Fitting a Helical Minibinder to an Acinetobacter H-NS-like Protein

An exposed helical surface poses a chemical problem: a binder must cover its hydrophobic side chains while accommodating the charged and polar groups among them. The target here, the DNA-binding protein H-NS-like C-terminal domain-containing protein from Acinetobacter, presented such a surface to a 73-residue minibinder. All structures and outcomes were computed, and none was checked by experiment.

Target sequence: MEIENLSKDQLECLIKKAQNQIVVVENTNLDDGYLKMFEIAKELGLTILELNEHGENRKLNKKPVVKADPKYRNPNNHKEVWAGRGKRPSWLNREIESGKTLESFLIV

Starting binder sequence: SFMMDVRMKKQVPDSKLDAAQSDLNMWKQAKKDGDSDDTIRDKKMDAINSLADALDAYTDFAVAVAKLNAAKQ

Predicted complex (target, then binder):
């Protein structure tokens, strides 16, 4: 299109129409995002309601990030860490029950 | 402006949704590979957590879109 030939008023009208179309597209993209999230939740065996409850409970029950650098790490699963204070994680309780010492998990 | 804010807020939920899909795929791959039950469970939880983060980000995006619609009035 030859937009260089349009008057100022015609350009302003076109901009307004384009802005309205952007809003329509963003609403459609929001719907598409929720549909994709629904499909992933379904594969994980969750409804969207259960997913939201999980996320809200996670925010209420623990910090999203360890308050300090982790002091202990499970060598068999590097995502399992503990800062050395607060409630001892279940992975560490299992290992201590099996006879291992806390020192064996210390990050040097 | 509201238009720049909506665009920035859309980028974040898209990125988090991509992360959730990636974590889902890693969970599926761990099952296919016959990884330990602990590994499969941990990857499933990673996918659930990533998806919950995506849901939070899409909620923020929905609020930004609502503000844009209200500003047009």
């Amino acid at each position: 299109m030859e937009i260089e030939n349009l008057s100022k008023d015609q350009l302003e009208c076109l901009i307004k129409k384009a802005q309205n179309q952007i809003v329509v597209v963003e609403n459609t993209n929001l719907d598409d995002g929720y549909l994709k999230m629904f499909e992933i939740a379904k594969e994980l065996g969750l409804t969207i309601l259960e997913l939201n409850e999980h996320g809200e409970n996670r925010k209420l029950n623990k910090k999203p990030v360890v308050k300090a650098d982790p002091k202990y790490r499970n060598p068999n699963n590097h995502k399992e860490v503990w800062a050395g204070r607060g409630k001892r994680p279940s992975w560490l309780n299992r290992e201590i029950e099996s006879g291992k010492t806390l020192e064996s998990f210390l990050i040097v | 402006s509201f238009m720049m804010d909506v665009r920035m807020k859309k980028q974040v939920p898209d990125s988090k949704l991509d992360a959730a899909q990636s974590d889902l795929n890693m969970w599926k791959q761990a099952k296919k590979d016959g990884d330990s039950d602990d590994t499969i469970r941990d990857k499933k939880m990673d996918a659930i957590n990533s998806l919950a983060d995506a849901l939070d980000a899409y909620t923020d995006f929905a609020v930004a879109v609502a503000k844009l619609n209200a500003a047009k009035q």

In the starting model, two binder helices lay against target L30, M37, I40 and L44, with salt bridges to target E43, R58 and K59 nearby. Each mutant was built from and compared with the baseline, the best design up to that point. Changes always refer to the binder.

The first mutant combined D42N, N49S and L51F on the second helix. D42 had no steady contact, N49 hydrogen-bonded to target H54 and R58, and binder L51 sat among target M37, I40, A41 and L51. Predicted affinity fell sharply. No reliable pose emerged, so crowding by the phenylalanine and loss of the asparagine's bonds were only possible explanations.

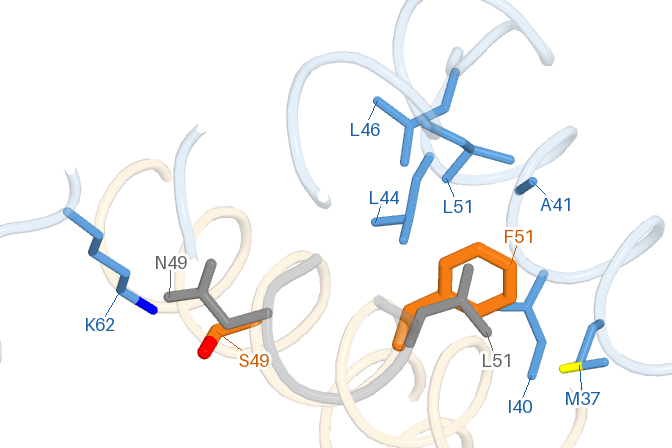
L51F and N49S near target M37, I40, L44 and L51, with old side chains gray, new ones orange and target residues blue. Throughout, dashed lines are the polar contacts of just the one model drawn; the description keeps to bonds found in a majority of the models.

L51Y altered the same leucine, alongside F61Y and L68M. F61 had rested on target E26 and L30, and L68 on target V23. This mutant came out behind in the prediction and could not be placed confidently either. Both mutants had a ring at position 51, suggesting limited room there.

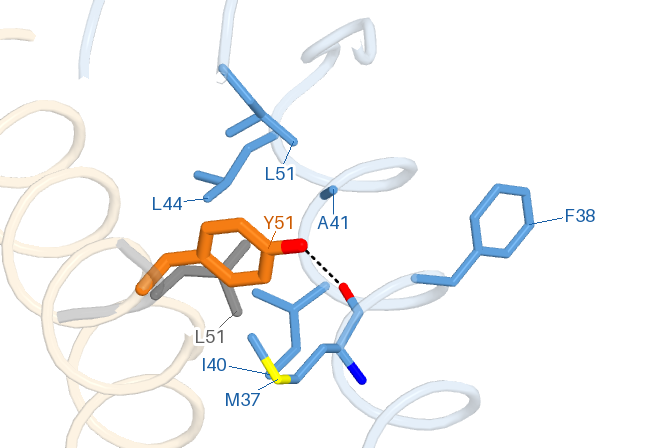
L51Y among target M37, I40, A41 and L51.

F61Y was then paired with N69Q, replacing the ring against target E26 and L30 and an asparagine that grazed target V23 and N27. The modelled interface improved greatly, and this became the baseline. Y61 kept its packing, reached target N29 and hydrogen-bonded to target E26, while Q69 met target V23 and binder V65 met target L30. A hydroxyl suits a neighbouring carboxylate and glutamine extends farther than asparagine, so either change could have contributed.

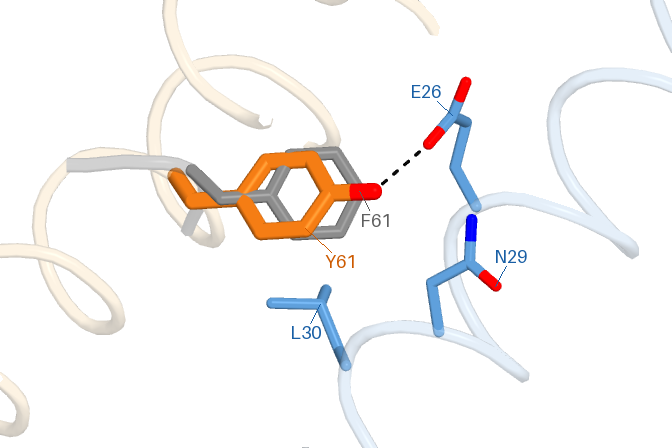
F61Y beside target E26, N29 and L30.

A20M and A54V enlarged alanines that scarcely reached target I40 and M37, while Q69N shortened the side chain on target V23. Together they were predicted to destabilize the complex severely. M20 and V54 packed against their respective neighbours, but N69 withdrew, and binder L17, Q21 and L24 lost contact with target K36, I40 and E43, respectively. The added bulk may have wedged the first helix away.

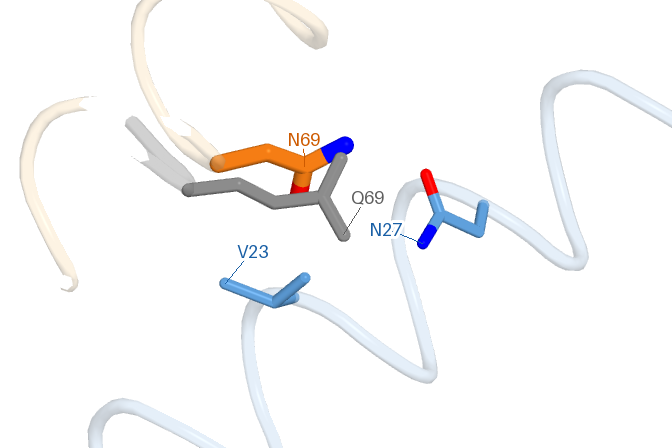
Q69N near target V23 and N27.

T59K replaced a second-helix threonine that only brushed target Y34. Predicted affinity rose, and the change was kept. The lysine hydrogen-bonded to target N52 and formed a salt bridge with target E56. Reaching these polar partners apparently outweighed any repulsion from the target's own K59 nearby.

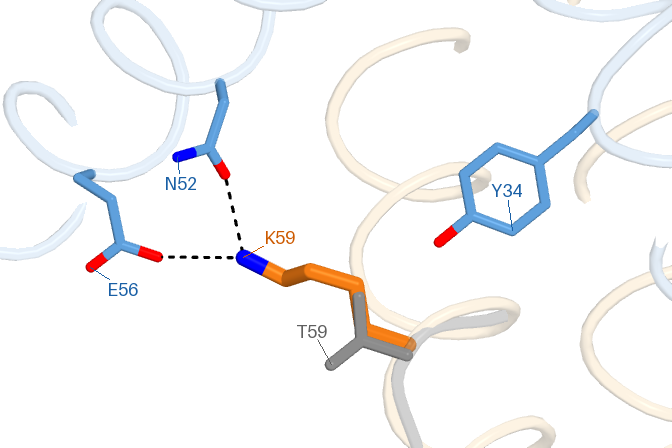
T59K with target Y34, N52 and E56.

P13F, Q69V and K72Y came next. P13 had no steady partner, Q69 touched target V23, and K72 lay on target V23 and hydrogen-bonded to target N20. The mutant came out ahead in the prediction, and all three changes entered the baseline. F13 covered target G33 and M37, V69 retained target V23, and Y72 lay across target Q19, I22 and V23 with a backbone hydrogen bond to target K16. Binder Y58 also bonded to the backbone of target L30, although binder L55, A62 and L68 lost some packing. Broader nonpolar coverage may have helped, but no single change could be credited.

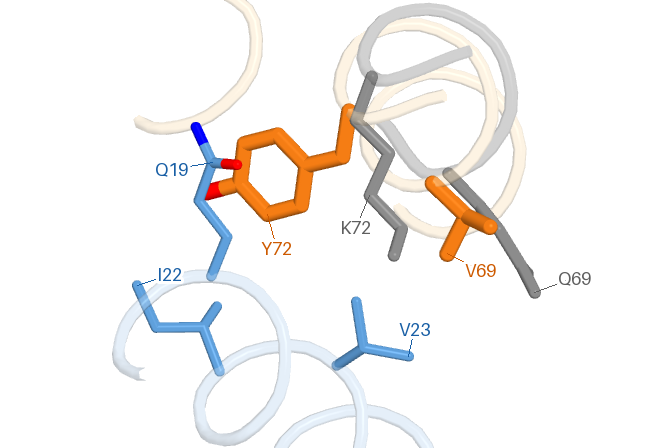
K72Y and Q69V by target Q19, I22 and V23, with the old binder laid onto the new pose.

K44M, M45Y and A47Y clustered early in the second helix, where K44 and A47 touched target L44 and M45 grazed target H54. The modelled interface deteriorated markedly. M44 hardly reached target L44, Y45 found no steady partner, and Y47 pressed on target I40 and L44, bonding to the former's backbone. Binder V6, L24 and I48 lost contacts, suggesting that a ring in place of alanine disturbed the surrounding fit.

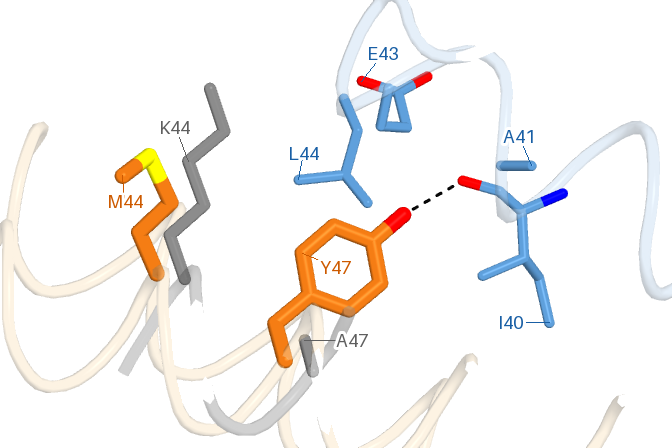
A47Y and K44M beside target I40, E43 and L44.

In W27Y, V69Q and Y72N, the original residues touched target L44, target V23 and the target stretch from K16 to V23, respectively. Predicted affinity held about level, and the baseline stayed. Y27 and Q69 kept their partners, while N72 bonded to the backbone of target Q19. This bond and renewed packing by binder A62 and L68 may have offset the lost ring.

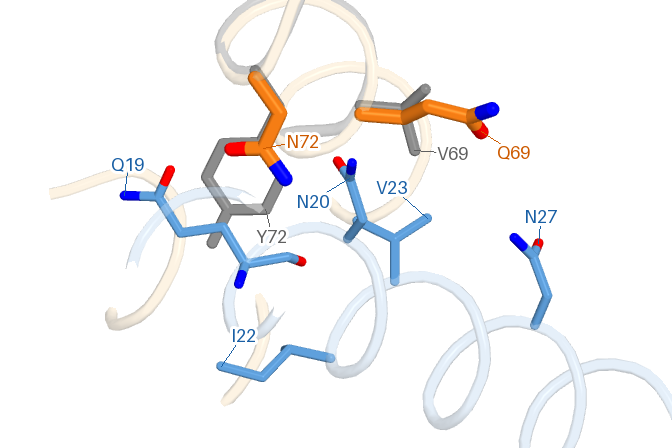
Y72N and V69Q near target Q19, I22 and V23.

I48M altered an isoleucine nestled against target L44, L46 and H54. The prediction hardly moved. Methionine gave up target L44 but retained the others, so a flexible nonpolar chain seemed sufficient.

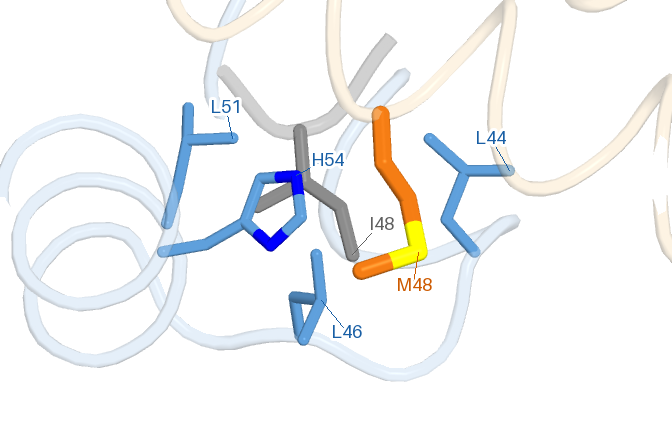
I48M among target L44, L46, L51 and H54.

I48W replaced that same isoleucine, together with D38W at a position lacking steady contact. Predicted affinity fell. W38 remained unengaged, and W48 touched target L46 and H54. Because methionine had the same partners without penalty, the rigid bulk of tryptophan was a likelier cause than the loss of target L44.

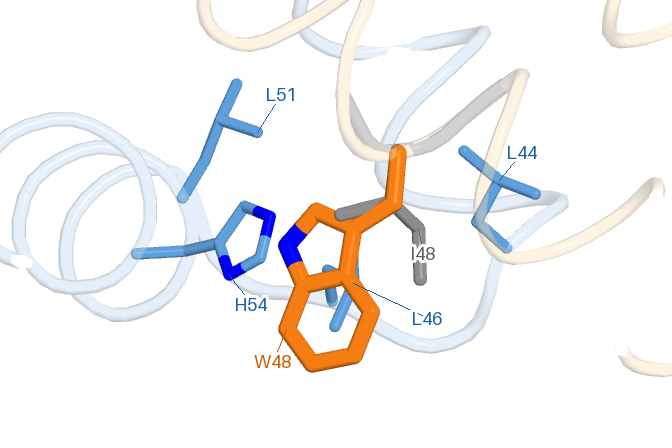
I48W near target L44, L46 and H54, with the old binder superposed on the new pose.

F13V removed the first-helix ring covering target G33 and M37. The mutant came out about even in the prediction. V13 made no lasting contact, but binder Q21 shifted from target I40 to bond with target K36, and binder Y61 bonded to target N29. These adjustments may have made the ring dispensable.

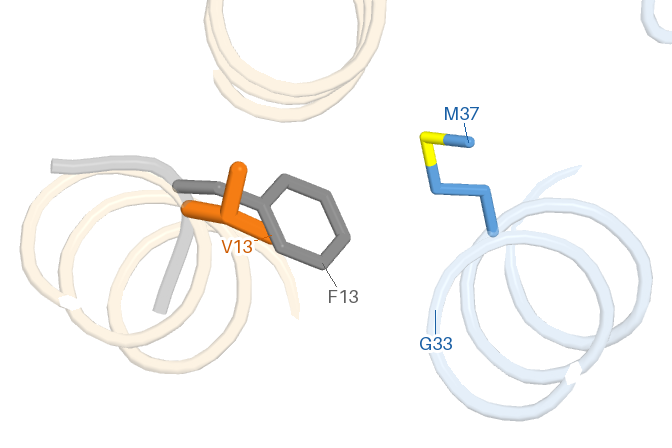
F13V beside target G33 and M37.

L51I reshaped the leucine enclosed by target M37, I40, A41 and L51, while A52M lengthened an alanine skimming target L51, H54 and G55. The pair was predicted to destabilize the complex. I51 missed target A41, and M52 packed on target H54 and R58. Binder I48 and N49 lost their hold on target H54, although binder D56 gained a salt bridge to target R58. Either isoleucine's branching or methionine's intrusion could have spoiled the fit.

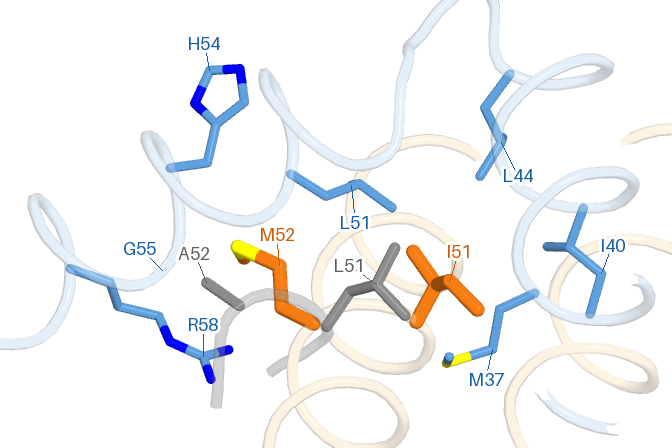
L51I and A52M with target M37, I40, H54 and R58.

M3L, at a methionine touching target I22, accompanied V69Q and Y72N, whose original residues shared target V23. The modelled interface was about as good as before. L3 only grazed target I22, Q69 kept target V23, and N72 again bonded to the backbone of target Q19. The binder's ends appeared tolerant.

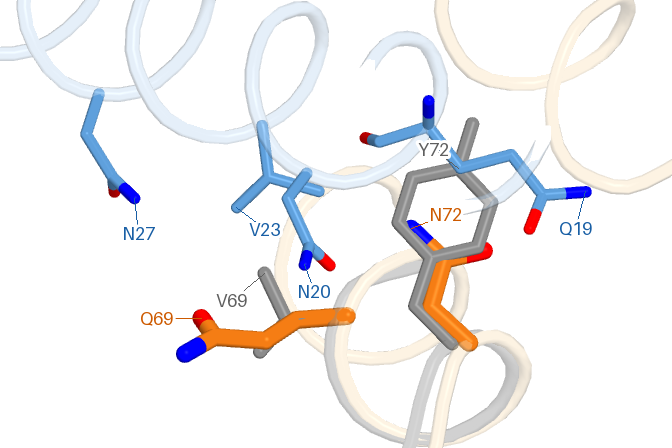
Y72N and V69Q near target Q19, N20 and V23, with the old binder overlaid on the new pose.

D33N neutralized a first-helix aspartate with no steady target partner. Predicted affinity was essentially unchanged. N33 also stayed clear, and new charge pairings elsewhere, both attractive and repulsive, had no evident net effect.

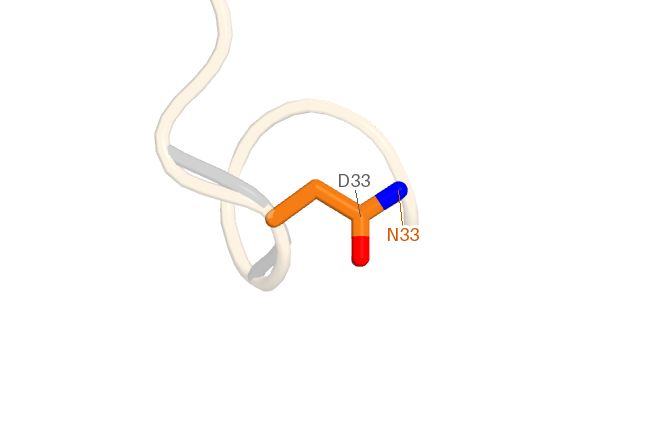
D33N, with the old binder laid onto the new pose and no target residue close enough to draw.

V6N and I48Y replaced a valine on target E26 and the isoleucine on target L44, L46 and H54. The modelled interface deteriorated. N6 scarcely reached target E26, while Y48 touched target L46, L51 and H54. Position 48 again seemed ill suited to a ring, though weaker packing at position 6 may have contributed.

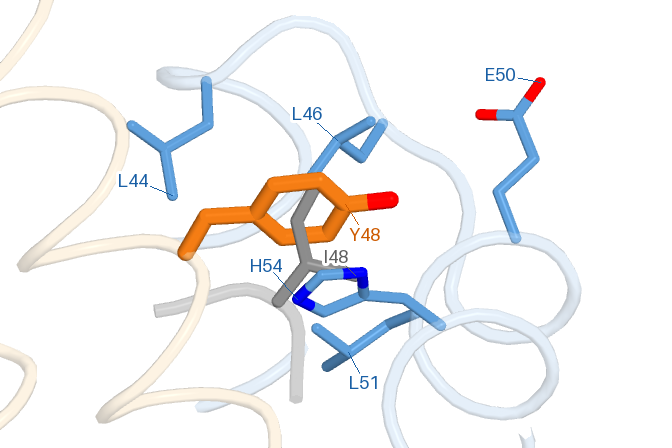
I48Y among target L44, L46, L51 and H54.

W27Y alone changed the ring resting on target L44. It neither gained nor lost appreciably in the prediction. Tyrosine preserved that contact, suggesting that the smaller ring covered enough of the leucine.

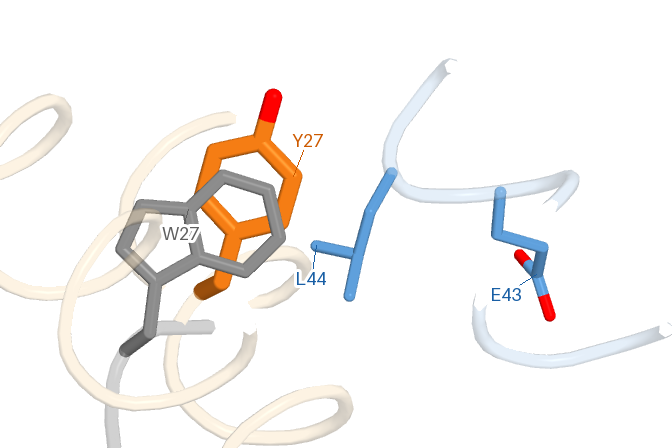
W27Y beside target E43 and L44.

N49D put a charge on a residue that hydrogen-bonded to target H54 and leaned on target R58. Predicted affinity remained similar. Aspartate kept both interactions and added a salt bridge and a backbone hydrogen bond with target R58. The cost of stripping water from the charges may have cancelled the gain.

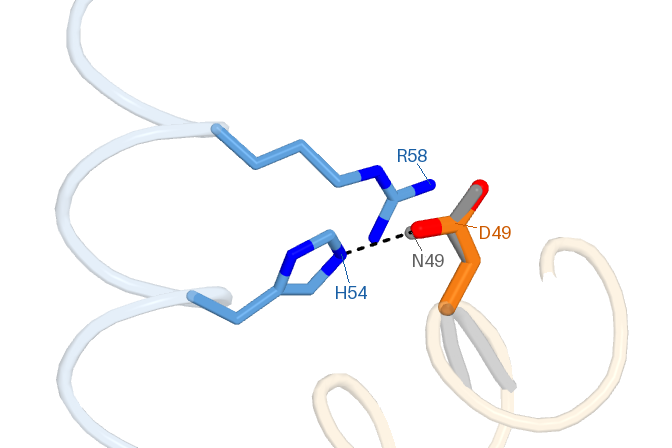
N49D with target H54 and R58.

I48W and N49K changed neighbours that together contacted target L44, L46, H54 and R58. This mutant fell behind in the prediction. W48 retained target L46 and H54, but K49 lost the hydrogen bond and only brushed target R58, and binder D56 lost its salt bridge to target K59. Repulsion between lysine and arginine plausibly compounded the ring's bulk.

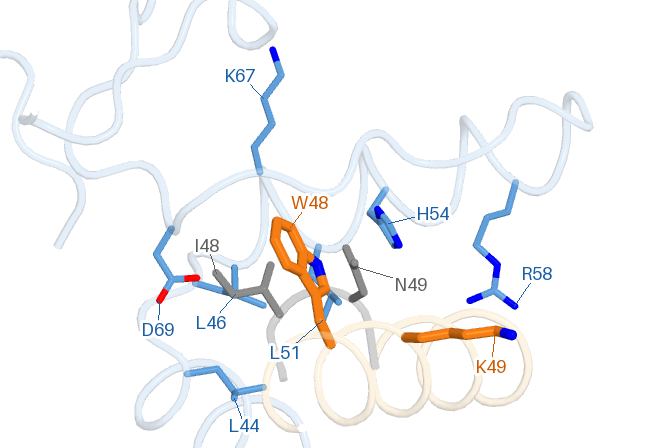
I48W and N49K near target L46, H54 and R58.

S22W and A62F enlarged a serine without steady contact and an alanine just reaching target L30. The modelled interface held steady. W22 stayed unengaged and F62 packed on target L30, perhaps adding little because binder Y58, Y61 and V65 already covered it.

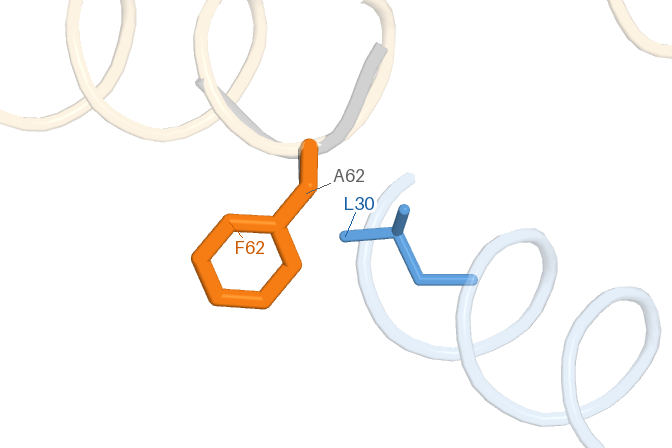
A62F beside target L30.

The best design overall carried P13F, T59K, F61Y, N69V and K72Y. It came out far ahead of the start in the prediction, with a confidently modelled interface.

Final binder sequence: SFMMDVRMKKQVFDSKLDAAQSDLNMWKQAKKDGDSDDTIRDKKMDAINSLADALDAYKDYAVAVAKLVAAYQ

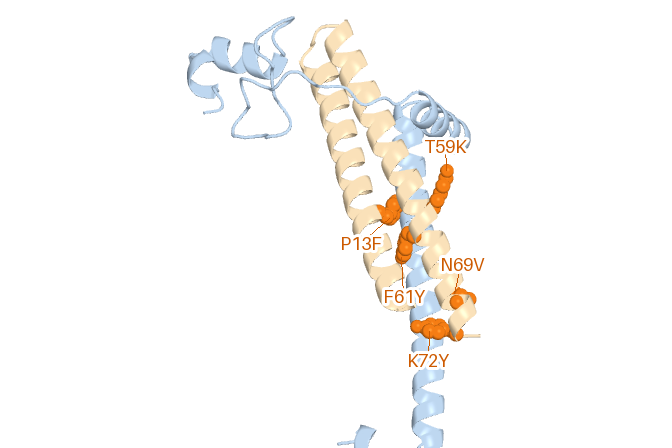
The final complex, with the target pale blue, the binder pale orange and side chains differing from the start as orange spheres.

The predictions favored a closely fitted aliphatic core: leucine at binder position 51 against target M37, I40, A41 and L51, supported by binder L24 and L55, with isoleucine or methionine at 48. Around it they favored matched polar groups, with binder Y61 facing target E26, binder K59 reaching target N52 and E56, and asparagine or aspartate at 49 meeting target H54 and R58. Valine or glutamine at 69 covered target V23, while binder positions 13, 27 and 72 accepted alternatives. The changes to avoid, all judged in combinations, were rings at 48 or 51, lysine at 49, and larger replacements for the binder's alanines at 20, 47, 52 and 54, where new contacts came with the loss of existing ones.